Changing a minibinder against a YdhG-like domain-containing protein

The target is a YdhG-like domain-containing protein from the Terrabacteria group.

Target sequence: MATKSKNDSAAVEAYLATLPQNEQDALESLRRLIKETVPQVEERISYGTTVMFSLGHDLVGFVSQKKHLSFFTASPKLAAAMKDEITKTHKVSGATIHFTPDNPLPTPLVEKIIKARLSENKASRRLNNGLEA

Starting binder: NYIYSNAEMRATLSIIAKEYKRLLKNGEATEETLDAILKQLAVLNRQIMAADDVEDDLVDAAEYAFDDALYLYSEVKQARLDAEEEGEENQ

The two are predicted to dock like this:
């Protein structure tokens, strides 16, 4: 299997450095959690502002928005299926979960979403399973 | 330095959304056409970030359009990659 994504941590770091410190801290924590959950994940900047994480296929992403931070699940179906759980503490819009530095996404929730995305994504499942095996 | 008004940004979003809907209806949503939609939405997002007093529903609508297009772009790209992999296996 071939992946076309190029890992570009320098671009991600440069983007985060443009943000207010509280947003930087929140997104660095989320970035670390994503990378710990999927150690082989690649990260890049998409369209100037969106940080995308991929393993064979785009998995999740995040961005700083005008009035909040956004966690992109990349799956409207998954966001809908988990809506009752997510909306106890956070707003869901399409495939996106809104959060703030003062109301971060809980670690178990982020891990659950990432693992569900790996299961949905045929190419990511194959790459991840091969590495574990 | 130019700061766009809410009316200007709504007009821009309307134009982009109309083209996106047309692409979907006509079966013309390809990696190339979706990339063009995403680039236009990214410019709009930068305008929104630079502006003061942006209306919440405009911010939400612009974000929704970008997320929807990005999801579809990723799905179309993956379908092509999957098809290329299967074609190589048959050789």
């Amino acid at each position: 299997m071939a992946t076309k994504s190029k890992n570009d941590s320098a671009a991600v770091e440069a983007y985060l450095a443009t943000l207010p410190q509280n947003e930087q801290d929140a997104l660095e924590s989320l970035r670390r959690l994503i990378k710990e959950t999927v150690p082989q994940v690649e990260e890049r900047i998409s369209y100037g502002t969106t940080v995308m994480f991929s393993l064979g296929h785009d998995l999740v992403g995040f961005v700083s928005q005008k009035k909040h931070l956004s966690f992109f699940t990349a799956s409207p179906k998954l966001a809908a299926a988990m809506k009752d759980e997510i909306t106890k503490t956070h707003k869901v819009s399409g495939a996106t979960i809104h959060f703030t530095p003062d109301n971060p996404l809980p670690t178990p929730l982020v891990e659950k979403i990432i693992k569900a995305r790996l299961s949905e994504n045929k190419a990511s499942r194959r790459l991840n399973n091969g590495l574990e095996a | 330095n130019y700061i766009y008004s809410n009316a200007e940004m709504r007009a821009t979003l309307s134009i982009i959304a109309k083209e996106y809907k047309r692409l979907l209806k006509n079966g013309e949503a390809t990696e190339e056409t979706l990339d063009a939609i995403l680039k236009q939405l990214a410019v709009l997002n930068r305008q929104i970030m630079a502006a003061d007093d942006v209306e919440d529903d405009l911010v939400d609508a612009a974000e929704y359009a970008f997320d929807d297009a990005l999801y579809l772009y990723s799905e179309v790209k993956q379908a092509r990659l999957d098809a290329e992999e299967e074609g190589e296996e048959n050789q």

All structures and binding effects here were computed, not measured, and may be mistaken.

1. Binding with V54G was predicted to worsen. The binder's loop residue Val54 had only grazed target Lys66 and Lys67, and glycine made no steady contact. The binder shifted, however, and its Met49 and Val59 lost contacts with target Lys66, while its Asp35 stopped packing against target Tyr47. Glycine may have loosened a loop that positioned those residues.

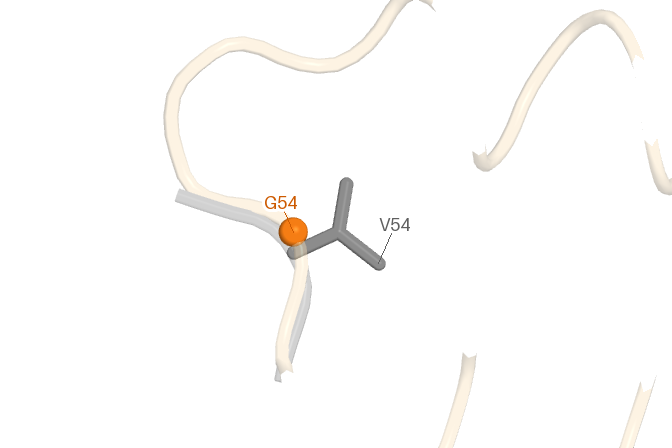
V54G, with the old binder overlaid on the new pose, the old side chain gray and the new residue orange; target residues, blue in these close-ups, are too distant to be drawn here. Only one of the repeated predictions is pictured each time, with dashes for its possible hydrogen bonds; the discussion ignores those that don't recur across predictions.

2. So here's the deal with the E63F+S74E mutant: it was predicted to bind far worse. On binder helix 3, Glu63 had rested against target Gln65 and hydrogen-bonded to His68. Phenylalanine touched target Val63, Gln65, Ser70 and Thr96 but could not make that bond. The binder's new Glu74 sat beside target Asp58, pairing two negative charges, and the pose moved. Either change could have been responsible.

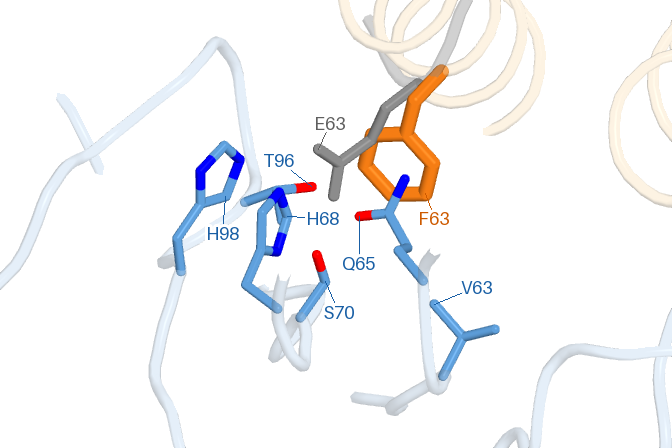
E63F with target Val63, Gln65, His68, Ser70, Thr96 and His98.

3. There was reason to expect that D56N+E84D would make binding weaker. Binder Asp56, on helix 3, had formed a salt bridge with target Lys67, which neutral asparagine reduced to a hydrogen bond. Binder position 84 had no steady contact in either form, though neighboring Glu85 lost its salt bridge to target Arg126. Losing the charge at 56 was a plausible cause, but that change was not tested alone.

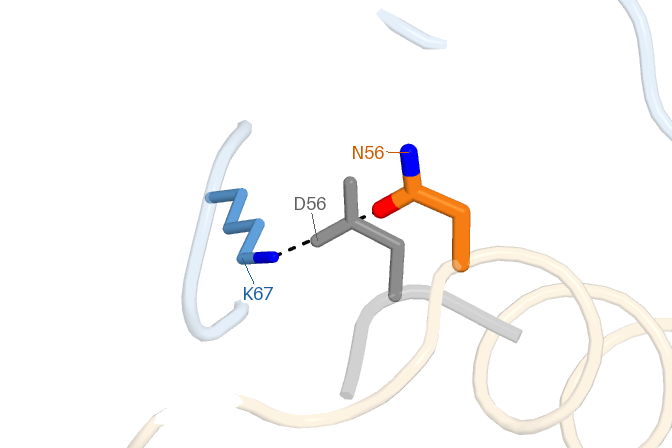
D56N with target Lys67.

4. Relative to the running best, A50W made the predicted interaction weaker. Binder Ala50, at the end of helix 2, had made no steady contact. Tryptophan reached target Gln65 and Lys66, but the binder moved, and its Met49 lost both packing and a backbone hydrogen bond to target Lys66. New contacts elsewhere apparently did not compensate.

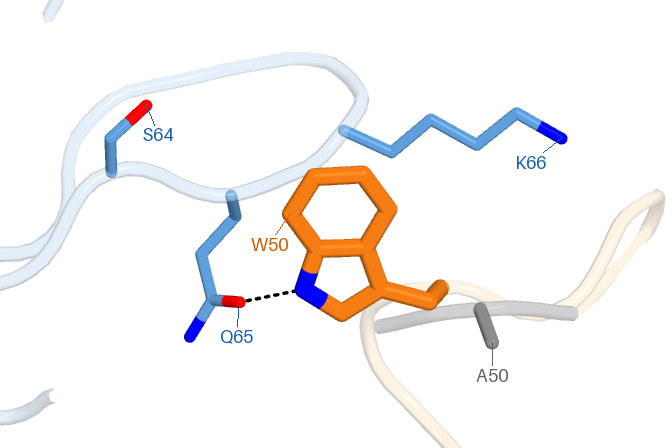
A50W with target Ser64, Gln65 and Lys66, the old binder overlaid on the new pose.

5. As far as predicted binding went, D56W was strongly detrimental. The binder's tryptophan lay against target Lys67, as the aspartate had, but could not form a salt bridge. Together with the asparagine mutant, this suggested that the negative charge mattered more than surface contact here.

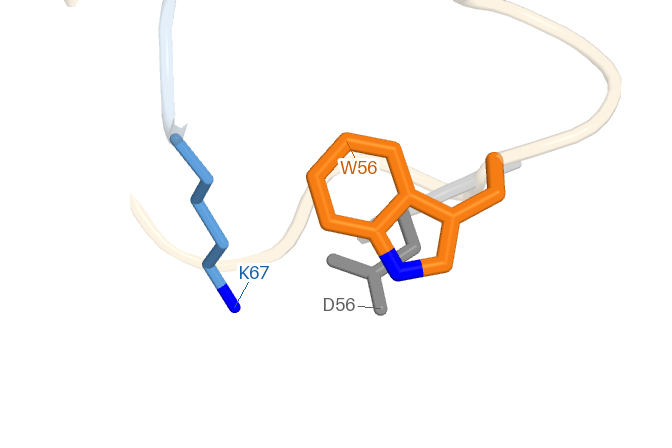
D56W with target Lys67.

6. According to the structural model, E63L+E86R decreased binding. Binder Leu63 still touched target Gln65 but, like phenylalanine, gave up the hydrogen bond to target His68. Farther along helix 3, binder Glu86 had brushed target Lys122, whereas arginine found no steady partner. The effects could not be separated, though both mutants with a hydrophobic residue at 63 had now fared poorly.

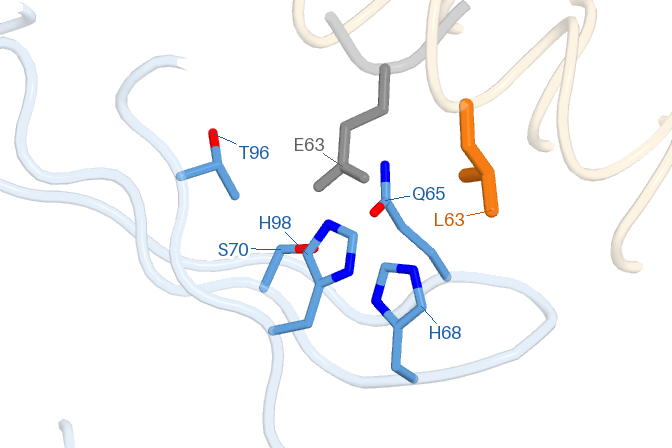
E63L with target Gln65, His68, Ser70, Thr96 and His98.

7. Binding with A42Q+D60N was expected to worsen. On binder helix 2, Gln42 kept alanine's packing against target Tyr47 and added a hydrogen bond to Thr50. Binder position 60 had no steady contact before or after. Elsewhere, binder Asp35 lost its hydrogen bond to target Tyr47 and binder Glu85 its salt bridge, perhaps outweighing the gain.

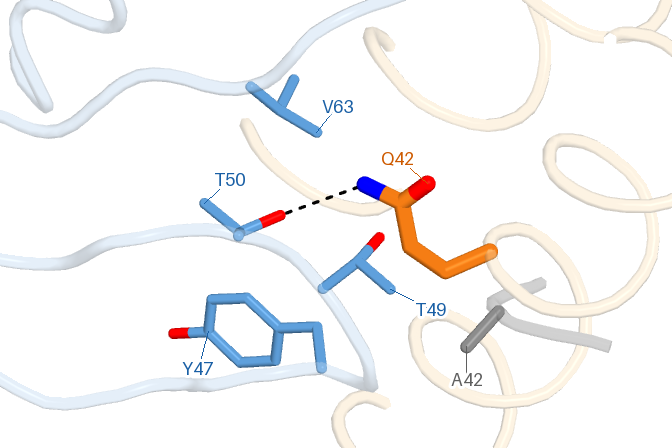
A42Q with target Tyr47, Thr49, Thr50 and Val63.

8. Here's the deal with A51D: the model had it binding worse. The backbone of Ala51, in the binder's loop, had hydrogen-bonded to target Lys66. An aspartate near a lysine might sound attractive, but it made no steady contact, and binder Met49 lost its own backbone bond to that lysine. The change probably disturbed the local backbone fit.

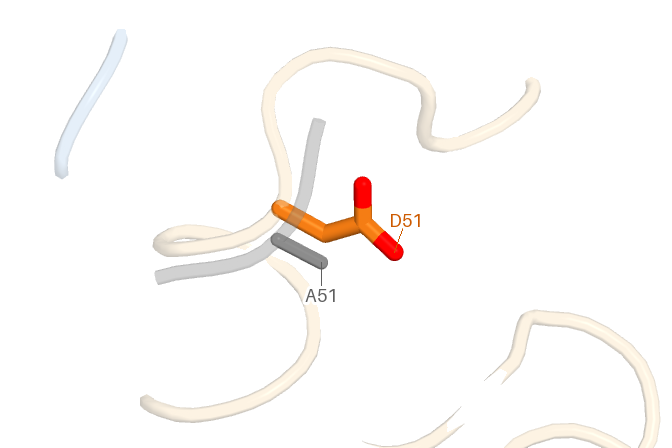
A51D, with the old binder overlaid on the new pose and no target residue near enough to draw.

9. There was reason to expect that L81F would leave binding about as strong as before. Leu81, on binder helix 3, had lacked a steady partner, and phenylalanine reached target His57. That added contact brought no clear benefit, so the starting design remained the running best.

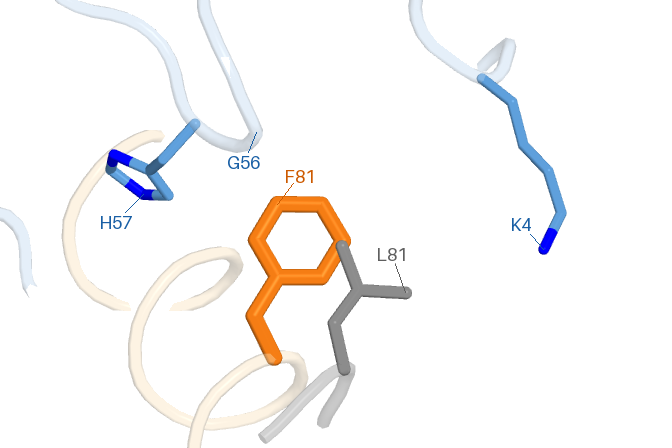
L81F with target Lys4, Gly56 and His57.

10. Relative to the running best, L38F+R46H weakened the modelled interaction. Both changes were on binder helix 2. Phe38 packed against target Tyr47 as leucine had, while position 46 traded a glancing contact with target Tyr47 for one with Thr49. The pose shifted and binder Glu85 lost its salt bridge, but the contacts did not reveal which change was to blame.

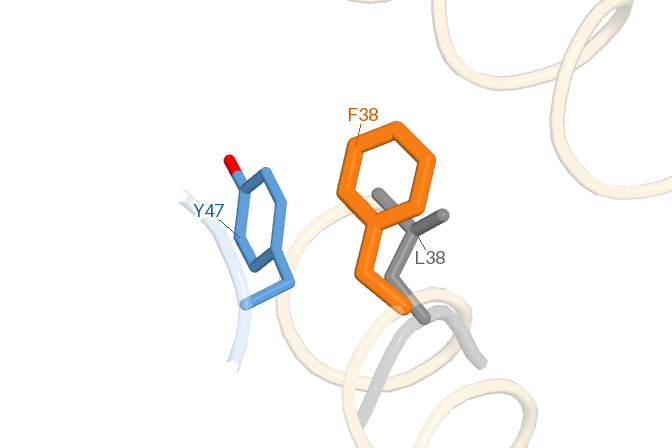
L38F with target Tyr47.

11. As far as predicted binding went, E63S was beneficial. Binder Ser63 kept the hydrogen bond to target His68 and added one to Gln65. Binder Asp60 gained a salt bridge with target Lys67, and binder Asp67 a hydrogen bond to target Ser93, although the binder's Asp35 and Lys39 let go of target Tyr47. A short polar side chain probably let helix 3 settle better than glutamate, leucine or phenylalanine had. This mutant became the running best.

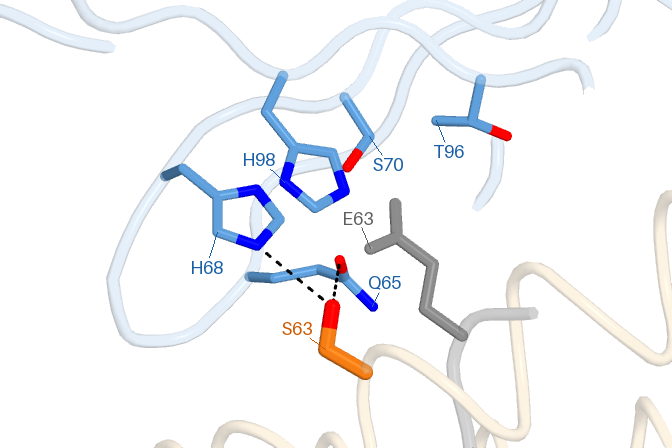
E63S with target Gln65, His68, Ser70, Thr96 and His98.

12. According to the structural model, F66Y reduced binding. Phe66, on binder helix 3, had lightly touched target Tyr47, Thr50 and Gln65. Tyrosine hydrogen-bonded to target Thr50, but binder Asp56 lost its salt bridge with target Lys67. Accommodating the hydroxyl may have cost more than the new bond returned.

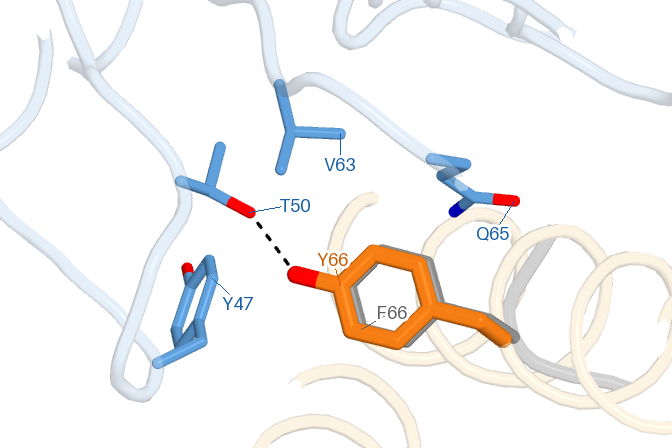
F66Y with target Tyr47, Thr50, Val63 and Gln65.

13. Binding with M49K+S74A was predicted to improve greatly. Met49, on binder helix 2, had rested against target Ser64 and Gln65. Lysine formed a salt bridge with target Glu23 and hydrogen bonds to Ser64 and the Gln65 backbone. It also packed against target Lys66 and bonded to it through its own backbone. On helix 3, binder Ser74 had only skimmed target Phe72, Ala74 and Pro76, whereas alanine packed against all three, as suited a nonpolar patch. Binder Tyr64 also engaged target Lys91. Both changes looked useful, and they were carried forward together with E63S.

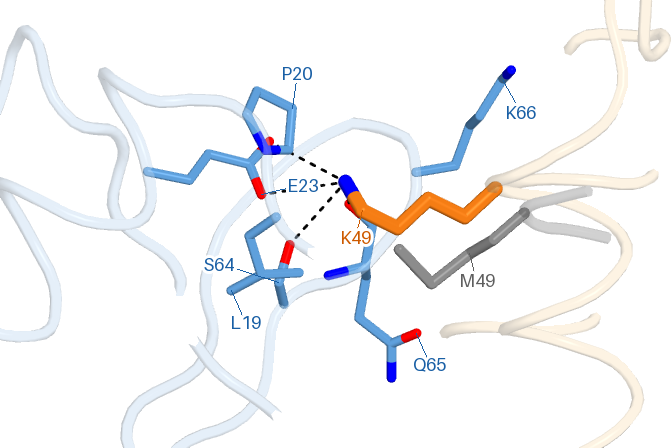
M49K with target Leu19, Pro20, Glu23, Ser64, Gln65 and Lys66.

14. So here's the deal with E75D: it was computed to bind about the same. Glu75, on binder helix 3, had leaned on target Pro76, which the shorter aspartate hardly reached. Binder Glu89 gained a salt bridge with target Lys122, possibly offsetting a small loss. The change was not kept.

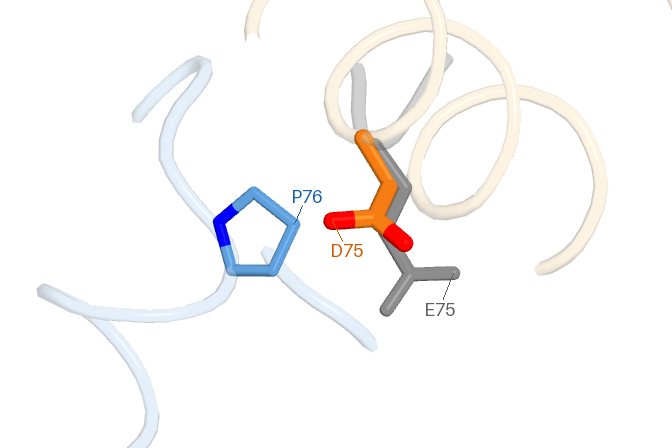
E75D with target Pro76.

15. There was reason to expect that D67E would make binding much weaker. Asp67, midway along binder helix 3, had hydrogen-bonded to target Ser93 and His98. Glutamate kept both bonds and added one to target Ser70. However, binder Asn45 and Lys49 lost contacts with target Gln65, and binder Leu70 left target Tyr47. With the charge unchanged, the extra length probably unsettled the surrounding fit.

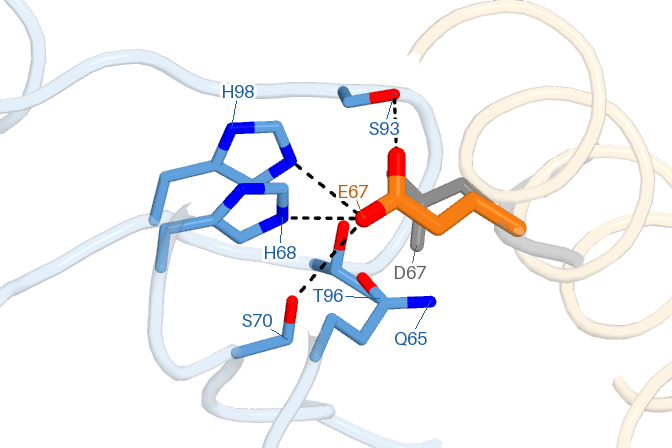
D67E with target Gln65, His68, Ser70, Ser93, Thr96 and His98.

16. Relative to the running best, Y71V+Q78L made the predicted interaction far weaker. On binder helix 3, Tyr71 had covered target Pro76, Gly94 and Ala95, while valine met Phe72, Ala74 and Pro76 instead. Binder Gln78 had been at the fringe of target Arg117 and Asn121, and leucine packed against His57, Ser124 and Arg125. The pose shifted, breaking the binder's hydrogen bonds from Lys49 to the target Gln65 backbone and from Ser63 to target His68. Removing the broad ring may have caused this, but the leucine could have contributed.

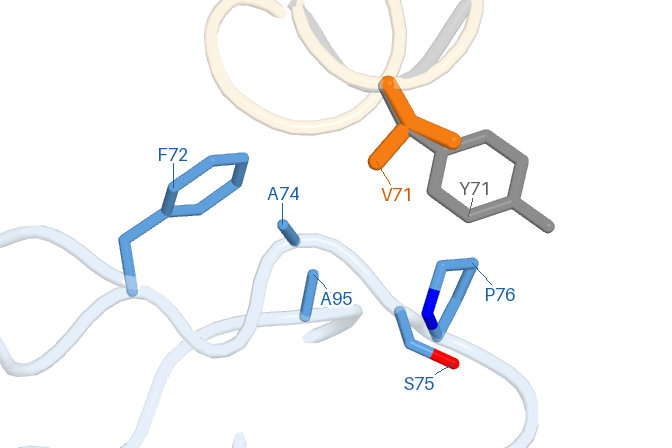
Y71V with target Phe72, Ala74, Ser75, Pro76 and Ala95, the old binder overlaid on the new pose.

17. As far as computed binding went, K49M+S63E was severely detrimental. It restored two starting residues, leaving only the binder's Ala74. Binder Met49 kept contact with target Gln65 and Lys66 but lacked the salt bridge to Glu23 and the bond to Ser64. Binder Glu63 hydrogen-bonded to target His68, Ser70 and His98, yet the pose moved and binder Tyr64 lost target Lys91. S74A evidently could not sustain the predicted gains alone.

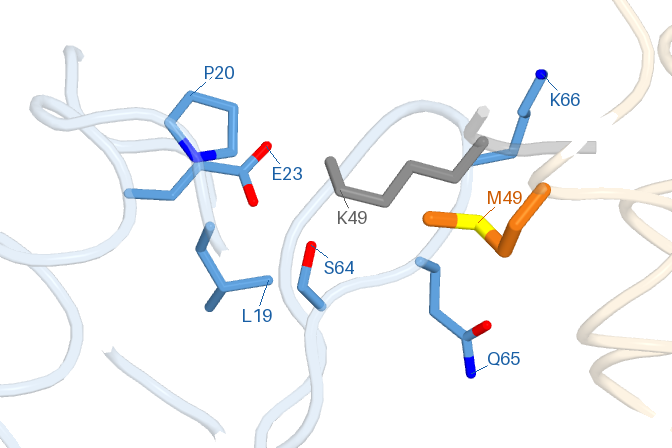
K49M with target Leu19, Pro20, Glu23, Ser64, Gln65 and Lys66.

18. According to the structural model, E31K left binding essentially unaffected. Position 31, on binder helix 2, made no steady target contact with either charge, which likely explained the tolerance. The change was not kept.

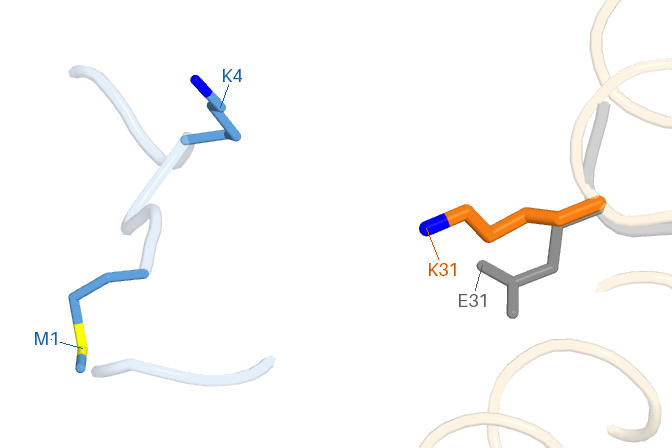
E31K with target Met1 and Lys4.

The best design overall was mutant 13, carrying M49K+E63S+S74A. It was predicted to bind far better than the start, with a confidently modelled interface.

Final binder: NYIYSNAEMRATLSIIAKEYKRLLKNGEATEETLDAILKQLAVLNRQIKAADDVEDDLVDAASYAFDDALYLYAEVKQARLDAEEEGEENQ

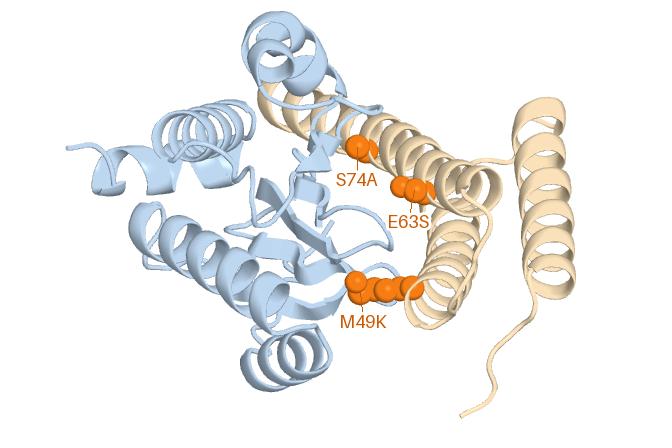
The final complex, with the target pale blue, the binder pale orange and the side chains that differ from the start as orange spheres.

On binder helix 2 and its adjoining loop, the predictions favored lysine at 49, reaching target Glu23 and Ser64, and backbone hydrogen bonds from positions 48, 49 and 51 to target Lys66. On helix 3, they favored negative charge near target Lys67, supplied first by Asp56 and in the final model by Asp60. They also preferred short polar residues in the middle: serine at 63 for target His68, and aspartate at 67 for target Ser93 and His98.

The favored design covered the target's Phe72 and Pro76 patch with binder Leu70, Tyr71 and a small nonpolar Ala74, while binder Leu38, Lys39, Leu70 and Tyr73 packed around target Tyr47. Changes at binder positions 31, 75 and 81 mattered little.

The predictions argued against glycine at binder position 54, aspartate at 51, tryptophan at 50 or 56, tyrosine at 66 and longer side chains at 63 or 67. Less certainly, they discouraged shrinking binder Tyr71 or placing an acid beside target Asp58. An extra hydrogen bond was repeatedly a poor trade when it came with lost contacts elsewhere.